# A minibinder against a Bifidobacterium prenyltransferase

The target is a prenyltransferase from Bifidobacterium pseudolongum, possibly a single domain of it. Its site combines helices bearing aromatic, aliphatic and charged side chains with several adjoining loops.

Target sequence: MRESAARFIEQHARPLELAQYRVFFAEDDPNEVVEALLPFQNADGGFGHALEPDNWNPDSTPITTNDALLRLYDAGALDLNSDTAKRIAQYLLSGAEFDPHAMRWRFAVSGNIDHPHAIWWERHGDGIFGWNPTVSLAAFLVCMHAEGPWETLLAEAFDALEQSGASSGDELTCFMFA

Starting binder, 70 residues: MLRELFEDADPSVEEVIEWLEEQLEENGPLPPEAAFAIFIKVISLFKRKNGSISEDDVERLLAVVVRMAR

Co-folded model of the target and the binder:
Amino acid sequence: MRESAARFIEQHARPLELAQYRVFFAEDDPNEVVEALLPFQNADGGFGHALEPDNWNPDSTPITTNDALLRLYDAGALDLNSDTAKRIAQYLLSGAEFDPHAMRWRFAVSGNIDHPHAIWWERHGDGIFGWNPTVSLAAFLVCMHAEGPWETLLAEAFDALEQSGASSGDELTCFMFA
Amino acid sequence: MLRELFEDADPSVEEVIEWLEEQLEENGPLPPEAAFAIFIKVISLFKRKNGSISEDDVERLLAVVVRMAR
């Protein structure tokens, strides 16, 4: 039964999910996840191109870039000194899809409407849904020692999440201590 | 993001399976790529939460994902 699960994934999954599965369960090289992610990274350092398969926007978005970060982290492949990490930081620091009034990155961006996508990717209003993905991205920038208000923003995010009782945000908070 | 699922702290494997079955009933099947991206994301969450995930739970999740991957 375990062999049939591995065979089924090998036959039907994208190279990326297959690489992640193999790192998780077959002791494969974490660098296979890095290489499988490269086709989704844009010149600005952000990620797009249907990395999330239900959103075909080729342009970089904060939520798709956060998805790439989490995949690298989960595979043990997030090297903060790598070119991949530095390019991600460059994208995040560019101001793209960041609302400086709200101090948040947008979850849903307006460009999604021009490409095939699931309905929850459609932007309504300013496209900001609380702290997703802002807390994770700010934590990453703190780990990168990037200049900016990121430590203060992260502290505000944690205070807000603790007061709301949202301890389920464990995946969003693990970047602080990597 | 799947807000209802991830707003609840620490969902069980059974709660995730029930949610996935509801999504399949409400929205129909997904492209295989989307279904397996969800599968890996769920596996990652349980590994992060518990340090590991049992082979039985992996097979239970995969069975649902296979039905979604049409």

All structures here are computed, and the effects on binding are estimates drawn from them that no experiment has tested. Each mutant is compared with the parent sequence, meaning the best design up to that point.

## Helix 2 and its surroundings

What does L45F, in binder helix 2, do?

Prediction: The change is expected to be harmless. Neither leucine nor phenylalanine makes a lasting target contact here, so the ring probably has little to add. The parent sequence stays.

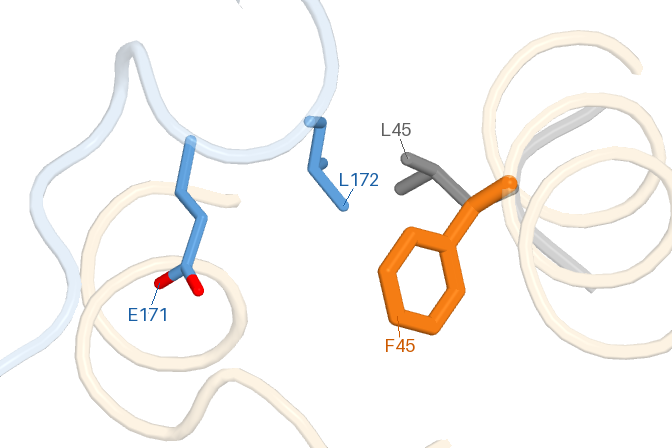
L45F is shown with the old side chain in gray, the new one in orange, and target E171 and L172 in blue. Here and below, any dashes link polar atoms that lie close in one sampled model; the text goes by what most predictions agree on, which may be fewer bonds.

What follows from F39A, in the same helix?

Prediction: It is predicted to be harmless. Binder F39 rests against target I9 and Y21, and alanine gives up both. Removing a hydrophobic contact usually costs something, so the contacts do not explain this tolerance. The change is not kept.

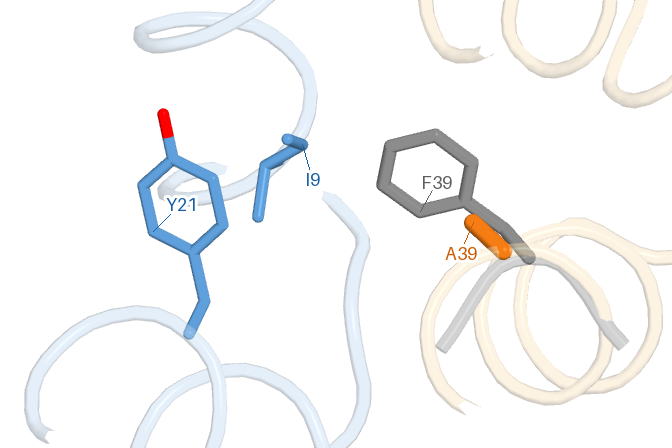
F39A is shown with target I9 and Y21.

How does A9L+I40S+S44A+E55T fare, spanning the N-terminal loop and helices 2 and 3?

Prediction: This is a large predicted loss. In the parent sequence, A9 meets target S168, I40 lies against target E17, Q20 and Y21, S44 touches target D74, and E55 forms a salt bridge with target R2. The mutant cannot be placed reliably and is dropped. A small polar serine may leave the space around position 40 unfilled, though the other changes could contribute.

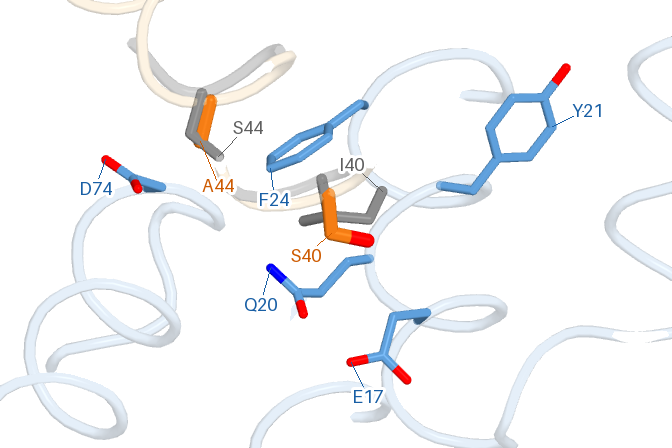
I40S and S44A appear with target E17, Q20, Y21, F24 and D74.

## Helix 3 and the N-terminal loop

What happens with D8I+E55K+E59A, which replaces one acid in the loop and two in helix 3?

Prediction: The mutant is predicted to be harmful. Binder E55 and E59 both pair with target R2, whereas K55 and A59 hold no steady contact, and position 8 has none either way. The binder shifts, bringing its K41 near the like charge of target R71. Lost charge pairing is a plausible cause, and the parent sequence stands.

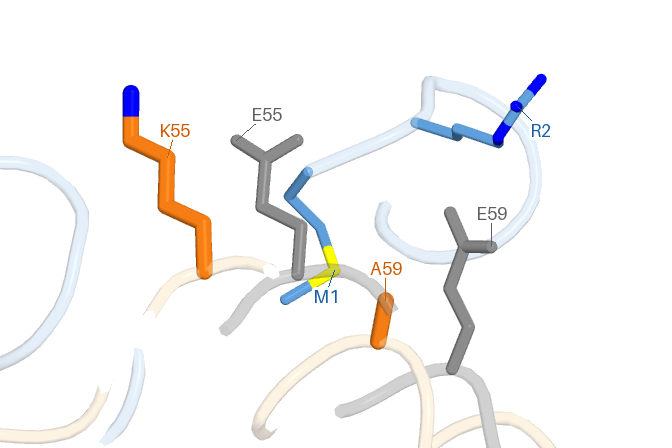
E55K and E59A are drawn with target M1 and R2.

What about A9P+A34M+V66S, in the loop, helix 2 and helix 3 respectively?

Prediction: The result is a predicted loss, so none is kept. Binder position 9 trades target S168 for L172, and M34 presses on target P53 and D54 where alanine only grazes P53. Binder F6 gains a backbone hydrogen bond to target G169, while binder E59 loses its packing against target R2. S66 still meets target F8, but a hydroxyl may suit that ring less well than valine does.

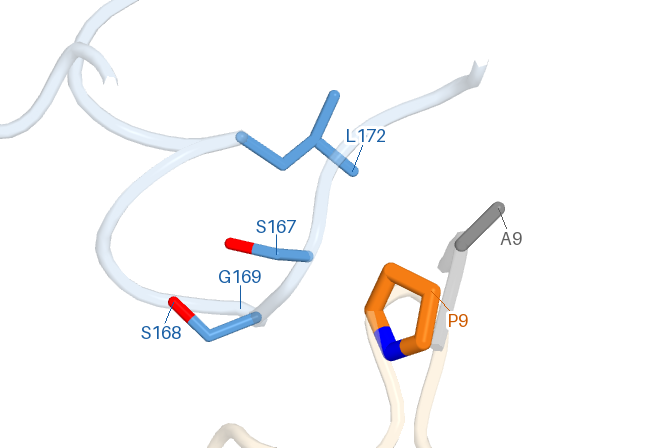
A9P is shown with target S167, S168, G169 and L172.

How does the binder respond to M1F+D10A+R48K+E55Y?

Prediction: The combination is predicted to be very harmful and is discarded. Binder loop residues M1 and D10 have no stable contacts to lose, but R48 in helix 2 pairs with target D74, and E55 with target R2. No dependable arrangement emerges for the mutant. Disturbing both salt bridges may be responsible, since tyrosine is uncharged and lysine has less reach than arginine.

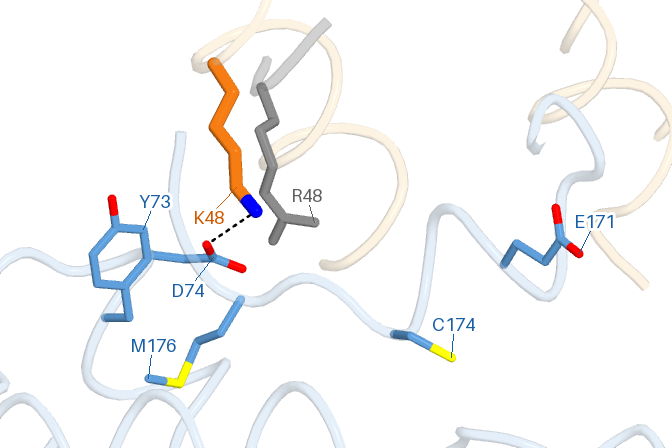
R48K appears with target Y73, D74, E171, C174 and M176.

What is the effect of I40L+E55D, in helices 2 and 3?

Prediction: The pair brings a predicted loss and is not kept. The binder's placement becomes uncertain, so its contacts from position 40 to target E17, Q20 and Y21, and from 55 to target R2, cannot be followed. Leucine preserves hydrophobicity and aspartate preserves charge, which suggests that shape or length matters at one or both positions.

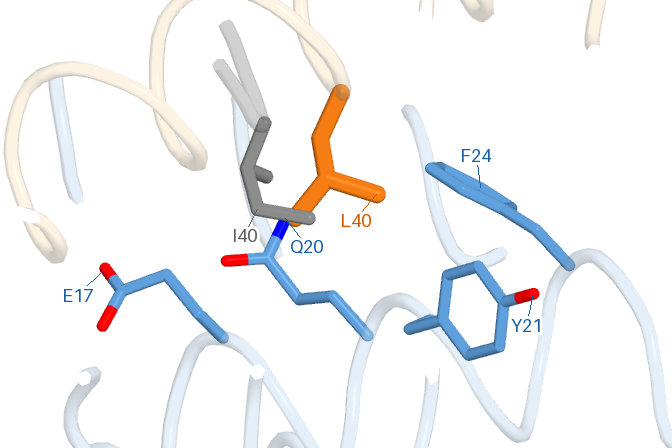
I40L is drawn with target E17, Q20, Y21 and F24.

## Binder position 47 and the terminal loops

What does K47R, late in helix 2, do?

Prediction: It is predicted to be helpful, and R47 joins the parent sequence. Both side chains lie against target F24, but arginine's flat guanidinium group may fit an aromatic ring better. Elsewhere, binder F6 settles against target G169 with a backbone hydrogen bond, so part of the benefit could be indirect.

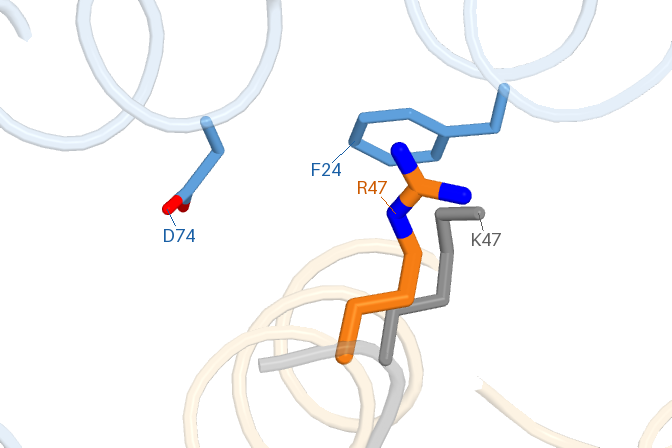
K47R is shown with target F24 and D74.

What comes of R3P+E7Q+R70Q, in the loops at either end of the binder?

Prediction: Together they give a predicted gain and are carried forward. Binder position 3 goes from brushing target F107, F129 and D170 to brushing F107 and W120. Position 7 moves its faint contact from target G169 to A166 and D170, and position 70 remains unengaged. Binder K41 gains a salt bridge with target D67, binder E59 shifts its packing from target R2 to M1, and binder F6 lets go of target G169. These mixed effects point to no single cause.

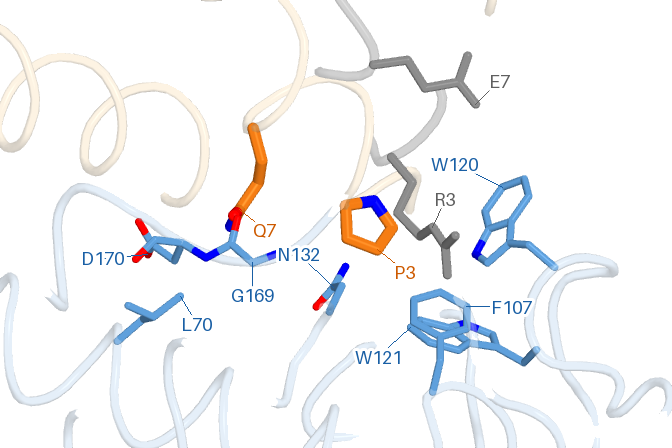
R3P and E7Q are shown, with the old binder overlaid on the new pose, among target residues including F107, W120, G169 and D170.

## The target-facing side of helix 2

What does shortening an acid with E33D achieve?

Prediction: The change is predicted to be harmless, and the parent sequence keeps E33. Aspartate retains target R14 and adds P53. Binder F36 also reaches target E17, and binder S44 hydrogen bonds to target D74, yet these extra contacts bring no clear predicted benefit.

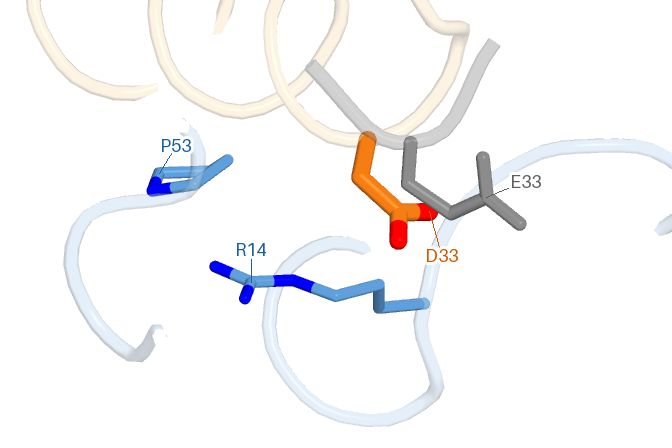
E33D appears with target R14 and P53.

How does L2K+E4D+Q7E+S44V fare, joining three loop changes to one in helix 2?

Prediction: This mutant is predicted to be helpful and becomes the parent sequence. V44 keeps serine's contact with target D74 and adds F24, plausibly extending the hydrophobic face. K2 meets target W120 as leucine does, D4 begins to graze target F129, and the restored E7 grazes target S167. Binder P3 and F36 gain packing against target W120 and E17 respectively, while binder K41 loses target D67. The credit belongs to the set.

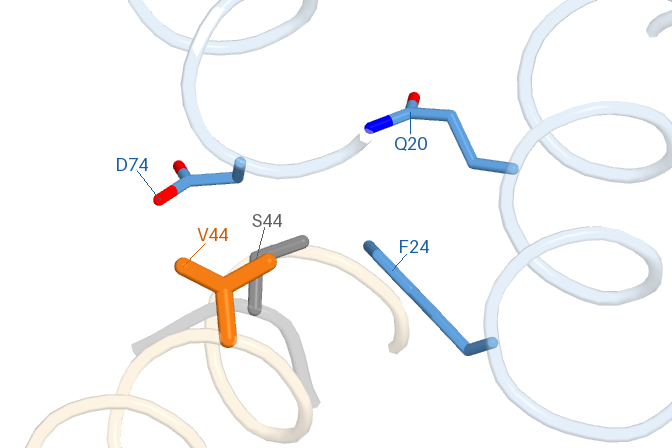
S44V is drawn with target Q20, F24 and D74.

What happens when A34F+A37M enlarges two helix 2 alanines?

Prediction: A large predicted loss follows, and both alanines stay. F34 turns a glancing touch on target P53 into packing against P53 and D54, and M37 meets P53 as alanine does. However, binder P3 loses target F107, and binder K41 loses a salt bridge with target E52. The bulk may keep the rest of the binder from seating well.

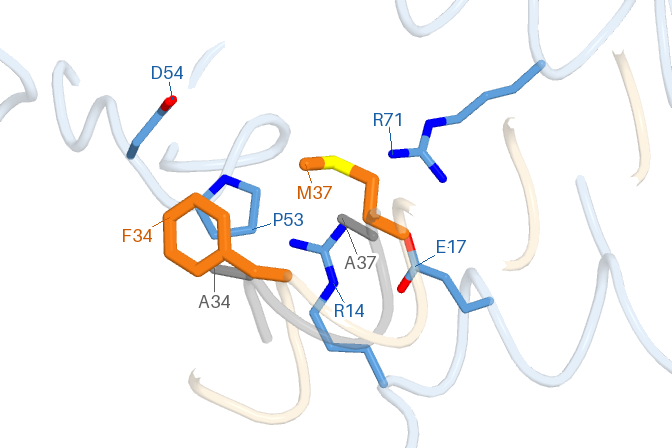
A34F and A37M are shown with target R14, E17, P53, D54 and R71.

What about D4M+A34Q+I40W, in the loop and helix 2?

Prediction: The trio is predicted to be very harmful and is set aside. D4 and A34 only skim target F129 and P53 respectively, whereas I40 nestles against target E17, Q20 and Y21. The mutant has no trustworthy placement. Tryptophan may fit poorly in a space suited to isoleucine, although it is not tested alone.

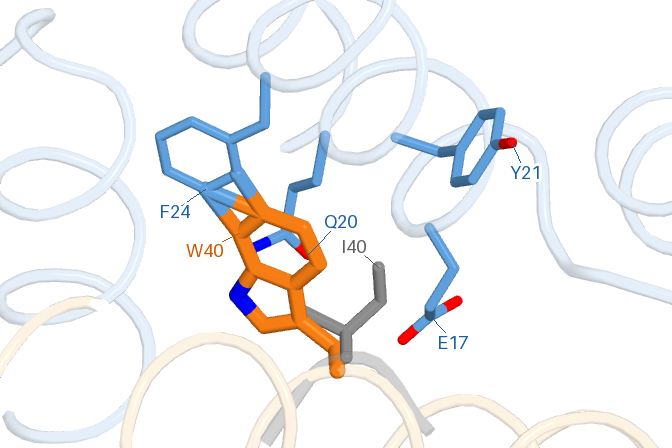
I40W appears with target E17, Q20, Y21 and F24.

What does E33D+E59N do, pairing changes in helices 2 and 3?

Prediction: There is a predicted gain, and both enter the parent sequence. D33 again adds target P53 to R14, while N59 lies against target R2, as E59 does in the preceding design. E33D alone is neutral in an earlier background, so the gain could come from E59N, the pairing or the new background. The contacts do not settle which.

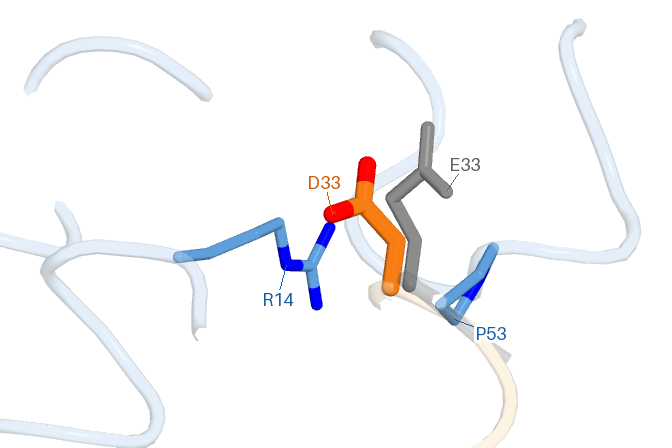
E33D is drawn beside target R14 and P53.

How does E7N+D33E+I40Q+D56N fare, across the loop and helices 2 and 3?

Prediction: The predicted loss is large, leaving the parent sequence unchanged. There, E7 makes a backbone hydrogen bond with target S167 and touches S168, D33 meets target R14 and P53, and I40 contacts target E17, Q20, Y21 and F24. D56 has no regular partner. The mutant's position is unresolved, perhaps because polar glutamine is a poor substitute for isoleucine's compact hydrocarbon.

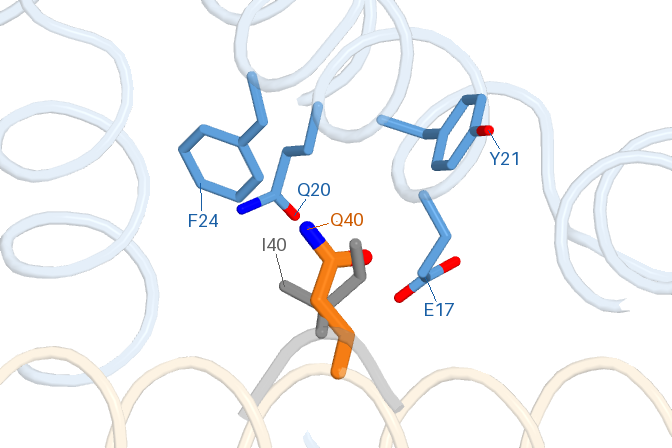
I40Q is shown with target E17, Q20, Y21 and F24.

## Binder position 48 and the N-terminus

What results from M1L+A37Q+R47N+R48V, at the N-terminus and along helix 2?

Prediction: The mutant is predicted to be very harmful and is not adopted. In the parent sequence, M1 makes a backbone hydrogen bond with target D54, A37 meets target P53, R47 rests on target F24, and R48 forms salt bridges with target D74 and D170. The new contacts are too uncertain to read. Valine cannot pair with those acids, which is one possible cause among several.

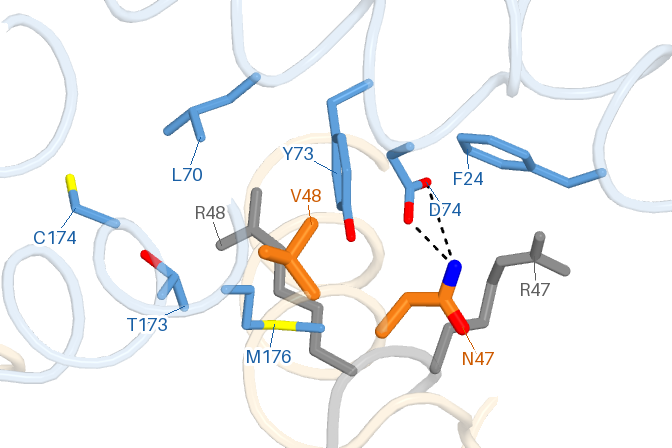
R47N and R48V appear with target residues including F24, L70, Y73 and D74.

What is the effect of M1R+P32V+R48I+N59T, at the N-terminus and in helices 2 and 3?

Prediction: This is a large predicted loss, and the parent sequence stands. I48 finds target Y73 and M176 but forfeits both salt bridges. R1 loses the bond to target D54 and only brushes W120, T59 leaves target R2, and position 32 still skims target H12.

Binder D4 moves from target N132 to S168 and G169, and binder R47 gains target D74, while binder F36 and F39 lose target E17 and Y21 respectively. The new packing apparently cannot make up for what is lost.

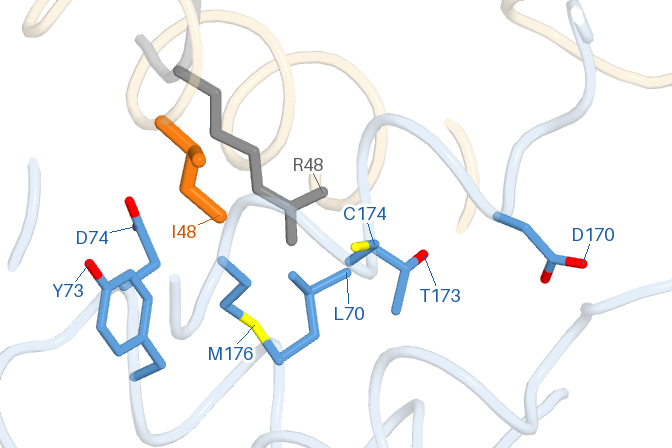
R48I is drawn with target residues including Y73, D74, D170 and M176.

## The whole interface

The best design carries L2K+R3P+E4D+E33D+S44V+K47R+E59N+R70Q. It shows a large predicted gain over the start, and its interface is modeled with confidence.

Final sequence: MKPDLFEDADPSVEEVIEWLEEQLEENGPLPPDAAFAIFIKVIVLFRRKNGSISEDDVNRLLAVVVRMAQ

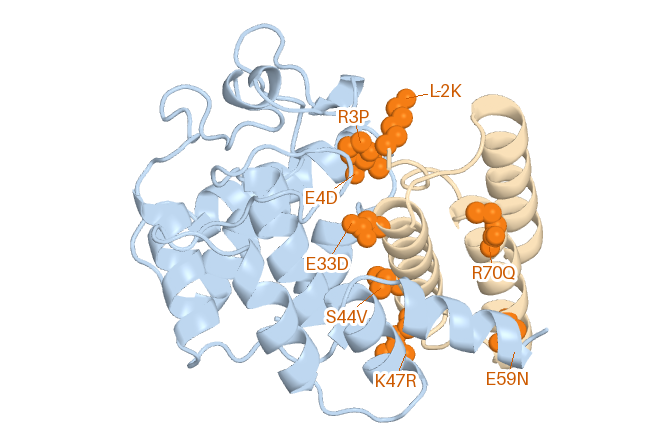
The whole final complex shows the target in pale blue and the binder in pale orange, with side chains that differ from the start as orange spheres.

The predictions favor a hydrophobic helix 2 face, with aromatic F36 against target F8, I9 and H12, and branched I40, I43 and V44 around target Y21, F24 and F25. They also favor arginine at binder position 47, beside target F24, and at 48, paired with target D74 and D170. Around this core, the preferred design sets P3 against target F107, W120 and W121, D33 against target R14 and P53, and neutral N59 against target R2. The ring of binder F39 appears dispensable in the starting design.

The predictions argue against enlarging binder A34 or A37 near target P53, and against replacing binder I40, R48 or E55, even with similar residues, although E55 has no steady contact in the final model. Every mutant doing so is a predicted loss, but each carries several changes, so these cautions rest on a recurring pattern rather than on isolated effects.